Client: My target is a protein-tyrosine phosphatase from Oscillochloris: MQPMVYWFTTPVGGRLGTLPHPRGGALLAEEMAALRADGVDVLISLLGQPEQEDSNLEAEPNLAQAAGMEFRSLPIFDFATPPLDSTTAAFIAAIVDDLKAGRSVAIHCWMGVGRSSTIAAGVLGVLGLEPDEAFGVISAARGQPVPDTMEQWHWVERFIHDWAHLRPKHAELS

My starting nanobody is: EVQLVESGGGLVQAGGSLRLSCVASGITSKLYLMAWYRQPPGNERDWVATIARGILYYADSVKGRFTVSRDNAKNTLYLQMNSLEPEDTATYYCWDLLNQIWGQGTLVTVSS

Backbone model:
Amino acid sequence: MQPMVYWFTTPVGGRLGTLPHPRGGALLAEEMAALRADGVDVLISLLGQPEQEDSNLEAEPNLAQAAGMEFRSLPIFDFATPPLDSTTAAFIAAIVDDLKAGRSVAIHCWMGVGRSSTIAAGVLGVLGLEPDEAFGVISAARGQPVPDTMEQWHWVERFIHDWAHLRPKHAELS
Amino acid sequence: EVQLVESGGGLVQAGGSLRLSCVASGITSKLYLMAWYRQPPGNERDWVATIARGILYYADSVKGRFTVSRDNAKNTLYLQMNSLEPEDTATYYCWDLLNQIWGQGTLVTVSS
């Protein structure tokens, strides 16, 4: 039986994990309840709108909230990377803050392998891991290699390098 | 294969100090990504402190009282615990973040 979320421990006490997108449509409310029962505090989707529609996930934000989870979205095109900018840095900083508060954060894209690992590795990088170490931890939890592309891997390397300039002013409060 | 062995636990009076050691063996990597956790009796494991490549993280409950340090020559991670309180009573574990491996634990009892 596969786990709902591929969890791993982080340097600051909170759990971070990746998963494939939940089943949509008539199953979505049950999926959200199951994720909350698995301990998810914050659910993050990296799907763009066409993917959300294709998987019948339009109700995901409302149903996640109804199940007691916080929901956030950062659309990233399939096989792509997020922008290397202050908006993405603030998004990652918020995840770091959640982890420092002891919360469990789950990130999905389509399969939970490429885009999800890219963001998760960015978070681990902010917390002190090198890219190969970050992807190693995620890959071990997942049971398969991550991410999907070398472009995603190199994005994490550049993000970590640029973090000091991109981070929000208050990121050091944590 | 990584093996972590904690030591230094014992009985100490409130207000006292204790230093825990975690010796890593069978590992080729450095002690760059290491943490301390504790499990109070009848409770779940709680995160205490982490060293991640020179970045030090502490749980709010131990800030200012506990200090993590590392001695690379001895392949040993330390947790210096000062101003101990009865609620610090727990089994303390070291944890290798990269390999996701726990040590055996060492019991600390703080008497009031």

Where do they meet?

Consultant: The site joins the target's Thr9 to Gly13 loop with its Val126 to Glu130 stretch and the helix residues Glu133 and Val137. The nanobody uses all three CDR loops and framework Trp47. Numbering is sequential along each chain, not by antibody convention. All structures are computed, and each statement about binding comes from a predicted assessment of the interface, not a measurement.

Client: What does the first trial, L97N, do?

Consultant: The binder's Leu97, in CDR3, rests against target Thr10 and Pro11. Predicted binding is greatly reduced, and no reliable pose emerges. Asparagine is similar in size but polar, so this spot probably needs nonpolar contact. The starting design remains the template, the best so far on which each trial builds.

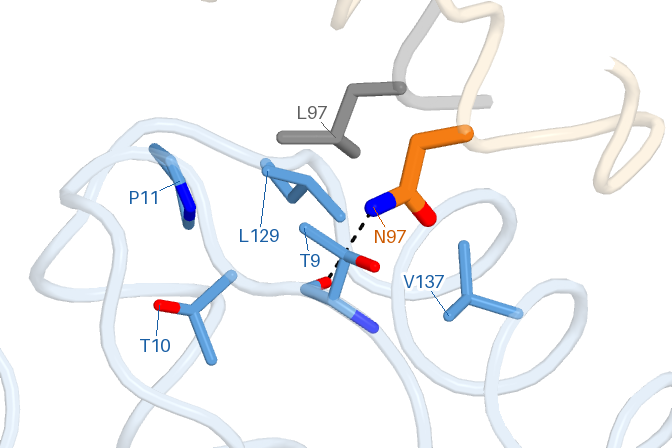
L97N beside target Thr10 and Pro11, with the old side chain gray, the new one orange and target residues blue. Here and below, any dashes link polar atoms that lie close in one sampled model; the discussion ignores those that don't recur across predictions.

Client: And I55K?

Consultant: Binder Ile55, in CDR2, only grazes target Gly128. Predicted binding is essentially unchanged, so the mutation is not kept. Lysine hydrogen-bonds to the backbone of target Val126, but at the rim that may merely replace a bond to water.

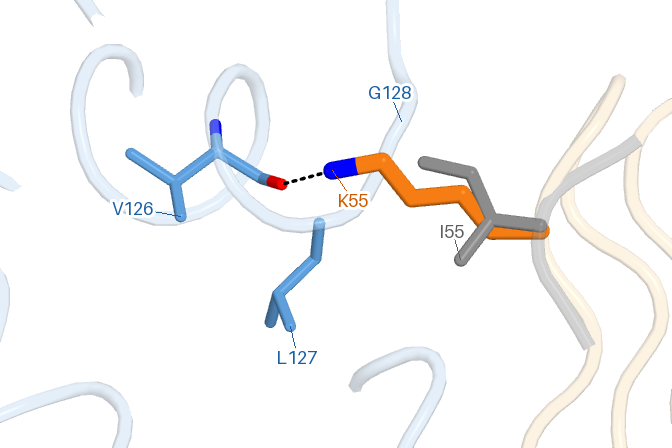
I55K near target Val126, Leu127 and Gly128.

Client: What about L97M?

Consultant: This again replaces the leucine lying on target Thr10 and Pro11. The variant is predicted to bind about as tightly, and the template stays. Methionine keeps both contacts and reaches target Leu129 and Val137, while binder Ile55 picks up target Leu173. A flexible hydrophobic chain seems acceptable, though the extra contacts bring no evident gain.

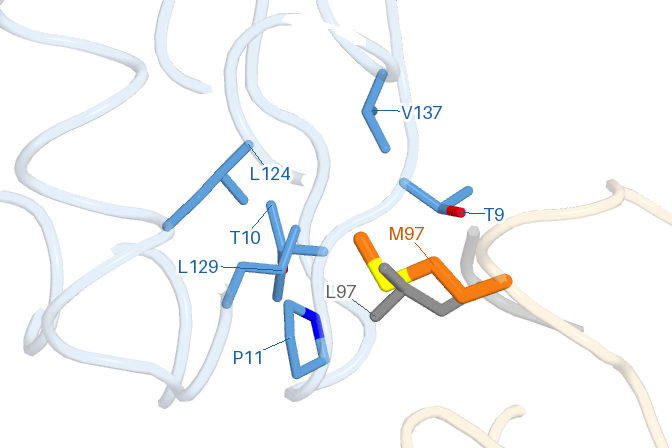
L97M among target Thr10, Pro11, Leu129 and Val137.

Client: How do R53K, I55P and Y57H fare together?

Consultant: In the binder's CDR2, Arg53 forms a salt bridge with target Glu133, and Ile55 brushes target Gly128. Binder Tyr57 lies against target Pro11, Val12, Lys100 and Leu127, hydrogen-bonding to the last one's backbone. Predicted binding is sharply reduced, with no dependable pose. Shorter side chains or a proline-constrained loop could be responsible, but this trial cannot separate them.

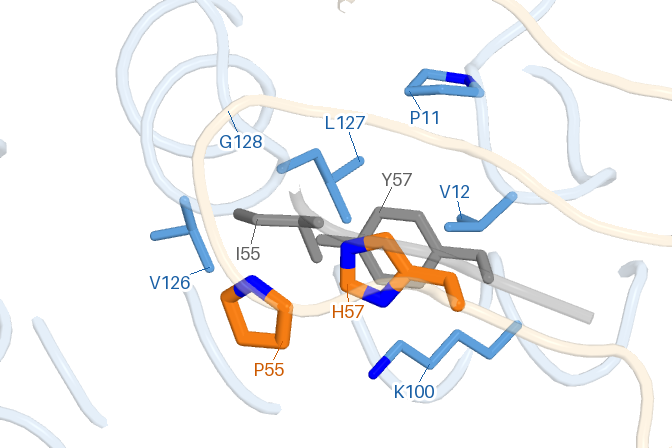
Y57H and I55P near target Pro11, Val12, Leu127 and Gly128.

Client: What happens with R53Q?

Consultant: It replaces the arginine paired with target Glu133. The design is predicted to bind far more weakly and cannot be placed with confidence. Glutamine can hydrogen-bond but is shorter and neutral, suggesting that charge, reach or both matter.

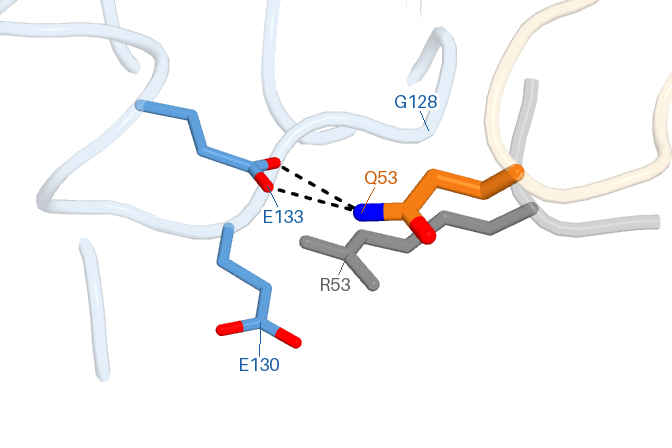
R53Q near target Gly128, Glu130 and Glu133.

Client: And R53Y with Y57D and L98N?

Consultant: Binder Arg53 and CDR3's Leu98 both meet target Glu133, while binder Tyr57 spans target Pro11 and Leu127. Predicted binding is reduced, and the nanobody sits differently. Its Tyr53 contacts target Arg72, Phe91 and the Ser73 backbone, its Asp57 meets target Pro168 and the Lys169 backbone, and its Asn98 touches target Pro75. The combined changes probably spoil the fit to the original site.

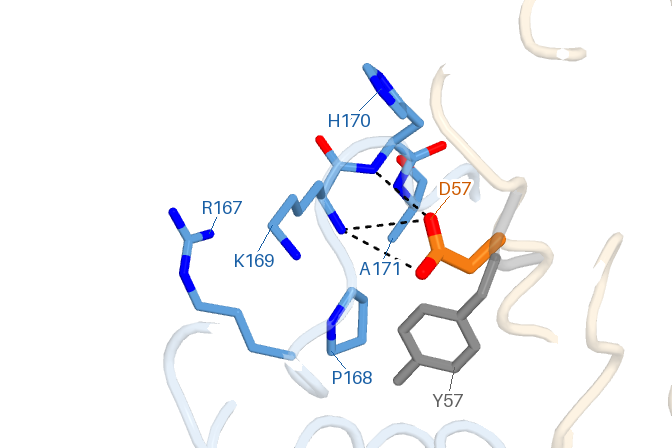
Y57D near target Pro168 and Lys169, with the old binder laid onto the new pose.

Client: What of R53K, I55V and L97D?

Consultant: The old residues touch the target at Glu133, lightly at Gly128, and at Thr10 and Pro11, respectively. Predicted binding is greatly reduced, leaving no trustworthy pose. Burying aspartate's charge where leucine sat is a plausible cost, given L97N, but the other mutations may contribute.

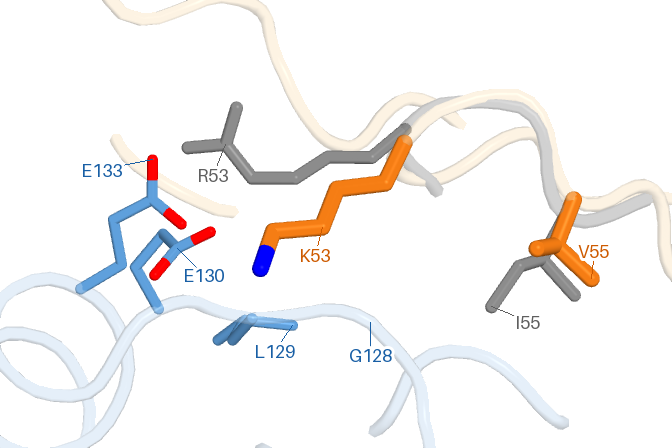
R53K and I55V near target Gly128 and Glu133, with the variant laid onto the earlier pose.

Client: How about L98A alone?

Consultant: Binder Leu98 leans on target Glu133. With alanine, the nanobody is predicted to bind much more weakly, and its placement is uncertain. Glutamate has a nonpolar stem that leucine can cover, and a methyl group is probably too small to do so.

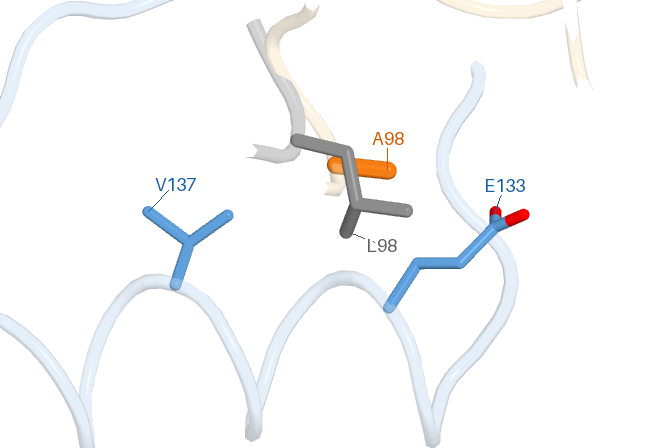
L98A beside target Glu133 and Val137.

Client: What do R53Y, I55V and L97H give?

Consultant: They alter the salt bridge to target Glu133, the glancing contact with target Gly128 and the packing against target Thr10 and Pro11. Predicted binding is severely reduced, without a convincing pose. Losing the charge and making position 97 more polar could both hurt, though neither is isolated here.

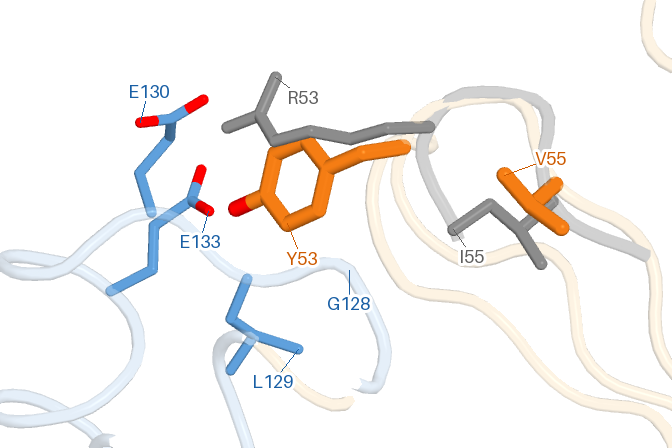
R53Y and I55V near target Gly128 and Glu133, with the variant laid onto the earlier pose.

Client: And I55G?

Consultant: Binder Ile55 hardly reaches target Gly128. The variant is predicted to bind far more weakly, with no reliable pose. The contacts do not explain this. Since lysine is tolerated, glycine may make CDR2 too flexible to position its neighbors.

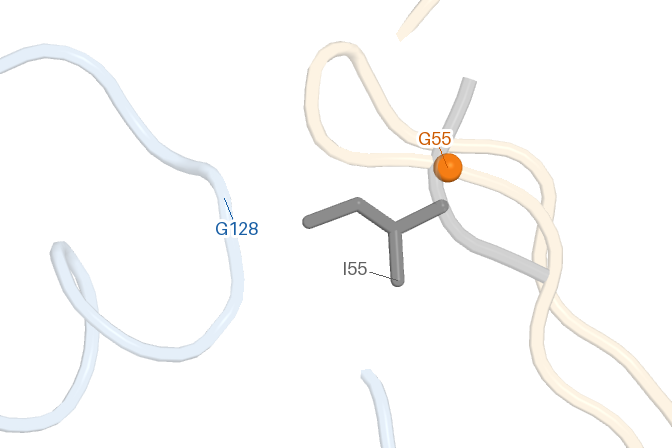
I55G beside target Gly128.

Client: What about R53S, Y57R and L98N?

Consultant: Binder Arg53 and Leu98 engage target Glu133, and binder Tyr57 covers the target patch around Pro11 and Leu127. Predicted binding is greatly reduced, and no clear arrangement appears. Arginine at 57 apparently cannot compensate for the lost salt bridge and packing, though individual effects remain unknown.

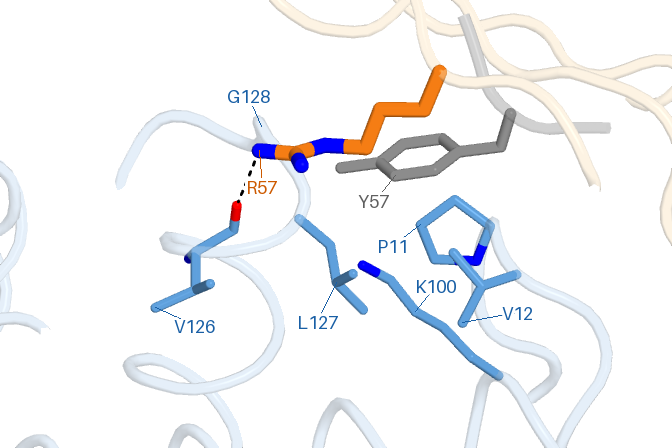
Y57R near target Pro11, Val12, Lys100 and Leu127.

Client: How do Y32N, A52V and L98I fare?

Consultant: Binder Tyr32, in CDR1, has no persistent target contact, binder Ala52 skims target Leu127 and Gly128, and binder Leu98 rests on target Glu133. This design is predicted to bind more tightly and becomes the template. Its Val52 fits against target Pro11 and Gly128, its Ile98 keeps target Glu133, and its Asn32 still lacks a steady partner. Binder Leu97 trades target Pro11 for Thr9. Snugger hydrophobic packing may help, but no single mutation can take the credit.

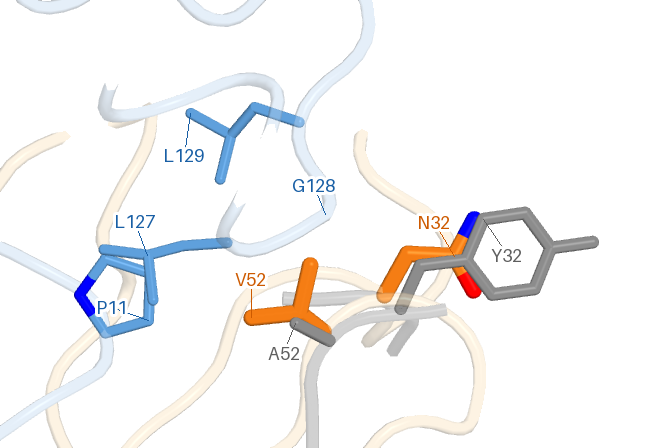
A52V and Y32N with target Pro11, Leu127, Gly128 and Leu129.

Client: What does L33V do on that template?

Consultant: Binder Leu33, in CDR1, now touches target Leu129 and Glu133. Predicted binding is improved, so the mutation joins the template. Valine keeps only the Leu129 contact. Binder Arg53 gains a hydrogen bond to the target's Gly128 backbone, and binder Leu97 shifts from target Thr9 to Thr10 and Pro11. The smaller side chain may let the neighboring loops settle closer.

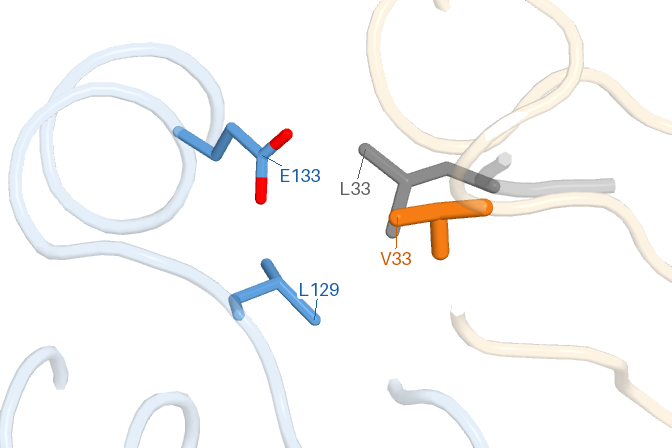
L33V beside target Leu129 and Glu133.

Client: And Y57S?

Consultant: Binder Tyr57 covers target Pro11, Val12 and Leu127 and hydrogen-bonds to the Leu127 backbone. The serine variant is predicted to bind much more weakly, with no dependable pose. Serine retains a hydroxyl, but probably cannot reach that backbone or replace the ring's broad surface.

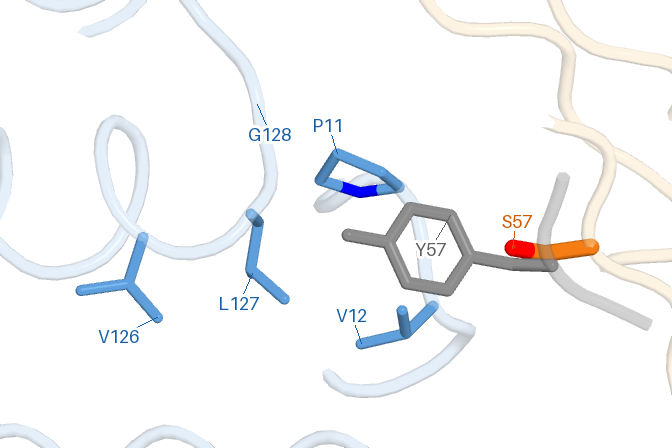
Y57S near target Pro11, Val12 and Leu127.

Client: What about the reversal V52A?

Consultant: Binder Val52 sits against target Pro11 and Gly128. Predicted binding is about the same, and the template keeps valine. Alanine only brushes target Leu127 and Gly128, while binder Asn32 gains a hydrogen bond to target Glu133. Either valine adds little in this setting, or the new bond offsets its loss.

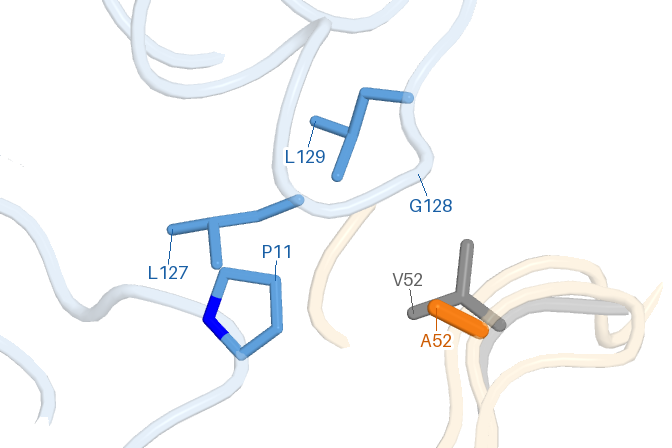
V52A near target Pro11, Leu127 and Gly128.

Client: What happens with R53A?

Consultant: Binder Arg53 now engages the target's Gly128 backbone, lies along its Glu130 and pairs with its Glu133. Predicted binding is greatly reduced. Alanine makes no lasting target contact, which, as with glutamine, suggests a need for a long, positive side chain.

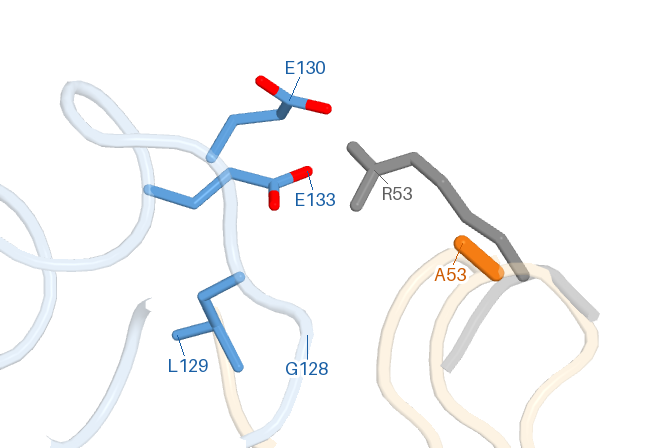
R53A near target Gly128, Glu130 and Glu133.

Client: And T50M?

Consultant: Binder Thr50, in CDR2, nestles against target Pro11 and hydrogen-bonds to its backbone. The variant is predicted to bind far more weakly and has no credible pose. Methionine lacks the hydroxyl and is longer, so lost bonding, crowding or both are likely.

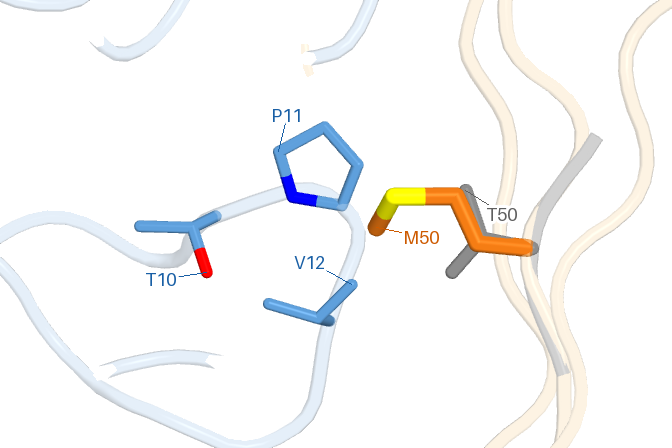
T50M near target Thr10, Pro11 and Val12, with the variant laid onto the earlier pose.

Client: Which design is best overall?

Consultant: The template carrying Y32N, L33V, A52V and L98I has a confidently modelled interface and is predicted to bind far more tightly than the start. Its sequence is: EVQLVESGGGLVQAGGSLRLSCVASGITSKLNVMAWYRQPPGNERDWVATIVRGILYYADSVKGRFTVSRDNAKNTLYLQMNSLEPEDTATYYCWDLINQIWGQGTLVTVSS

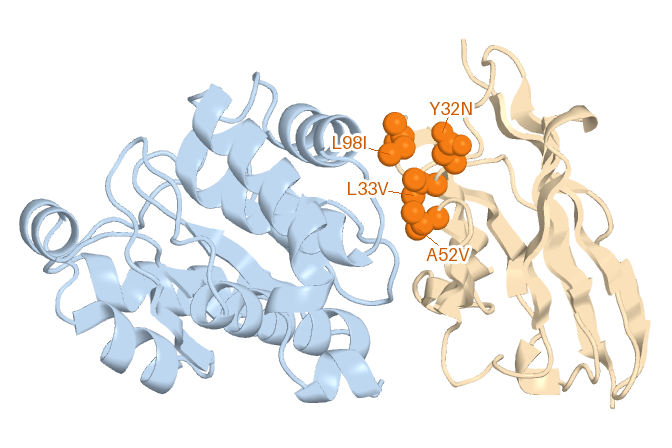
The final complex, with the target pale blue, the binder pale orange and side chains that differ from the start as orange spheres.

Client: So what does this target want from a binder?

Consultant: The predictions favor close packing around the target's Pro11 loop, with a small hydrogen-bonding threonine at binder position 50, tyrosine at 57 bridging to target Leu127, and hydrophobic leucine or methionine at 97. Binder Trp47 and Trp95 also contact that loop, though no trial tests them. Around target Leu129 and Glu133, they favor arginine at binder position 53, leucine or isoleucine at 98, and compact valine at 33.

Binder position 52 accepts alanine or valine, and 55 accepts isoleucine or lysine. The predictions argue against glycine at 55, neutral residues at 53, polar ones at 97, much smaller ones at 57 or 98, and methionine at 50.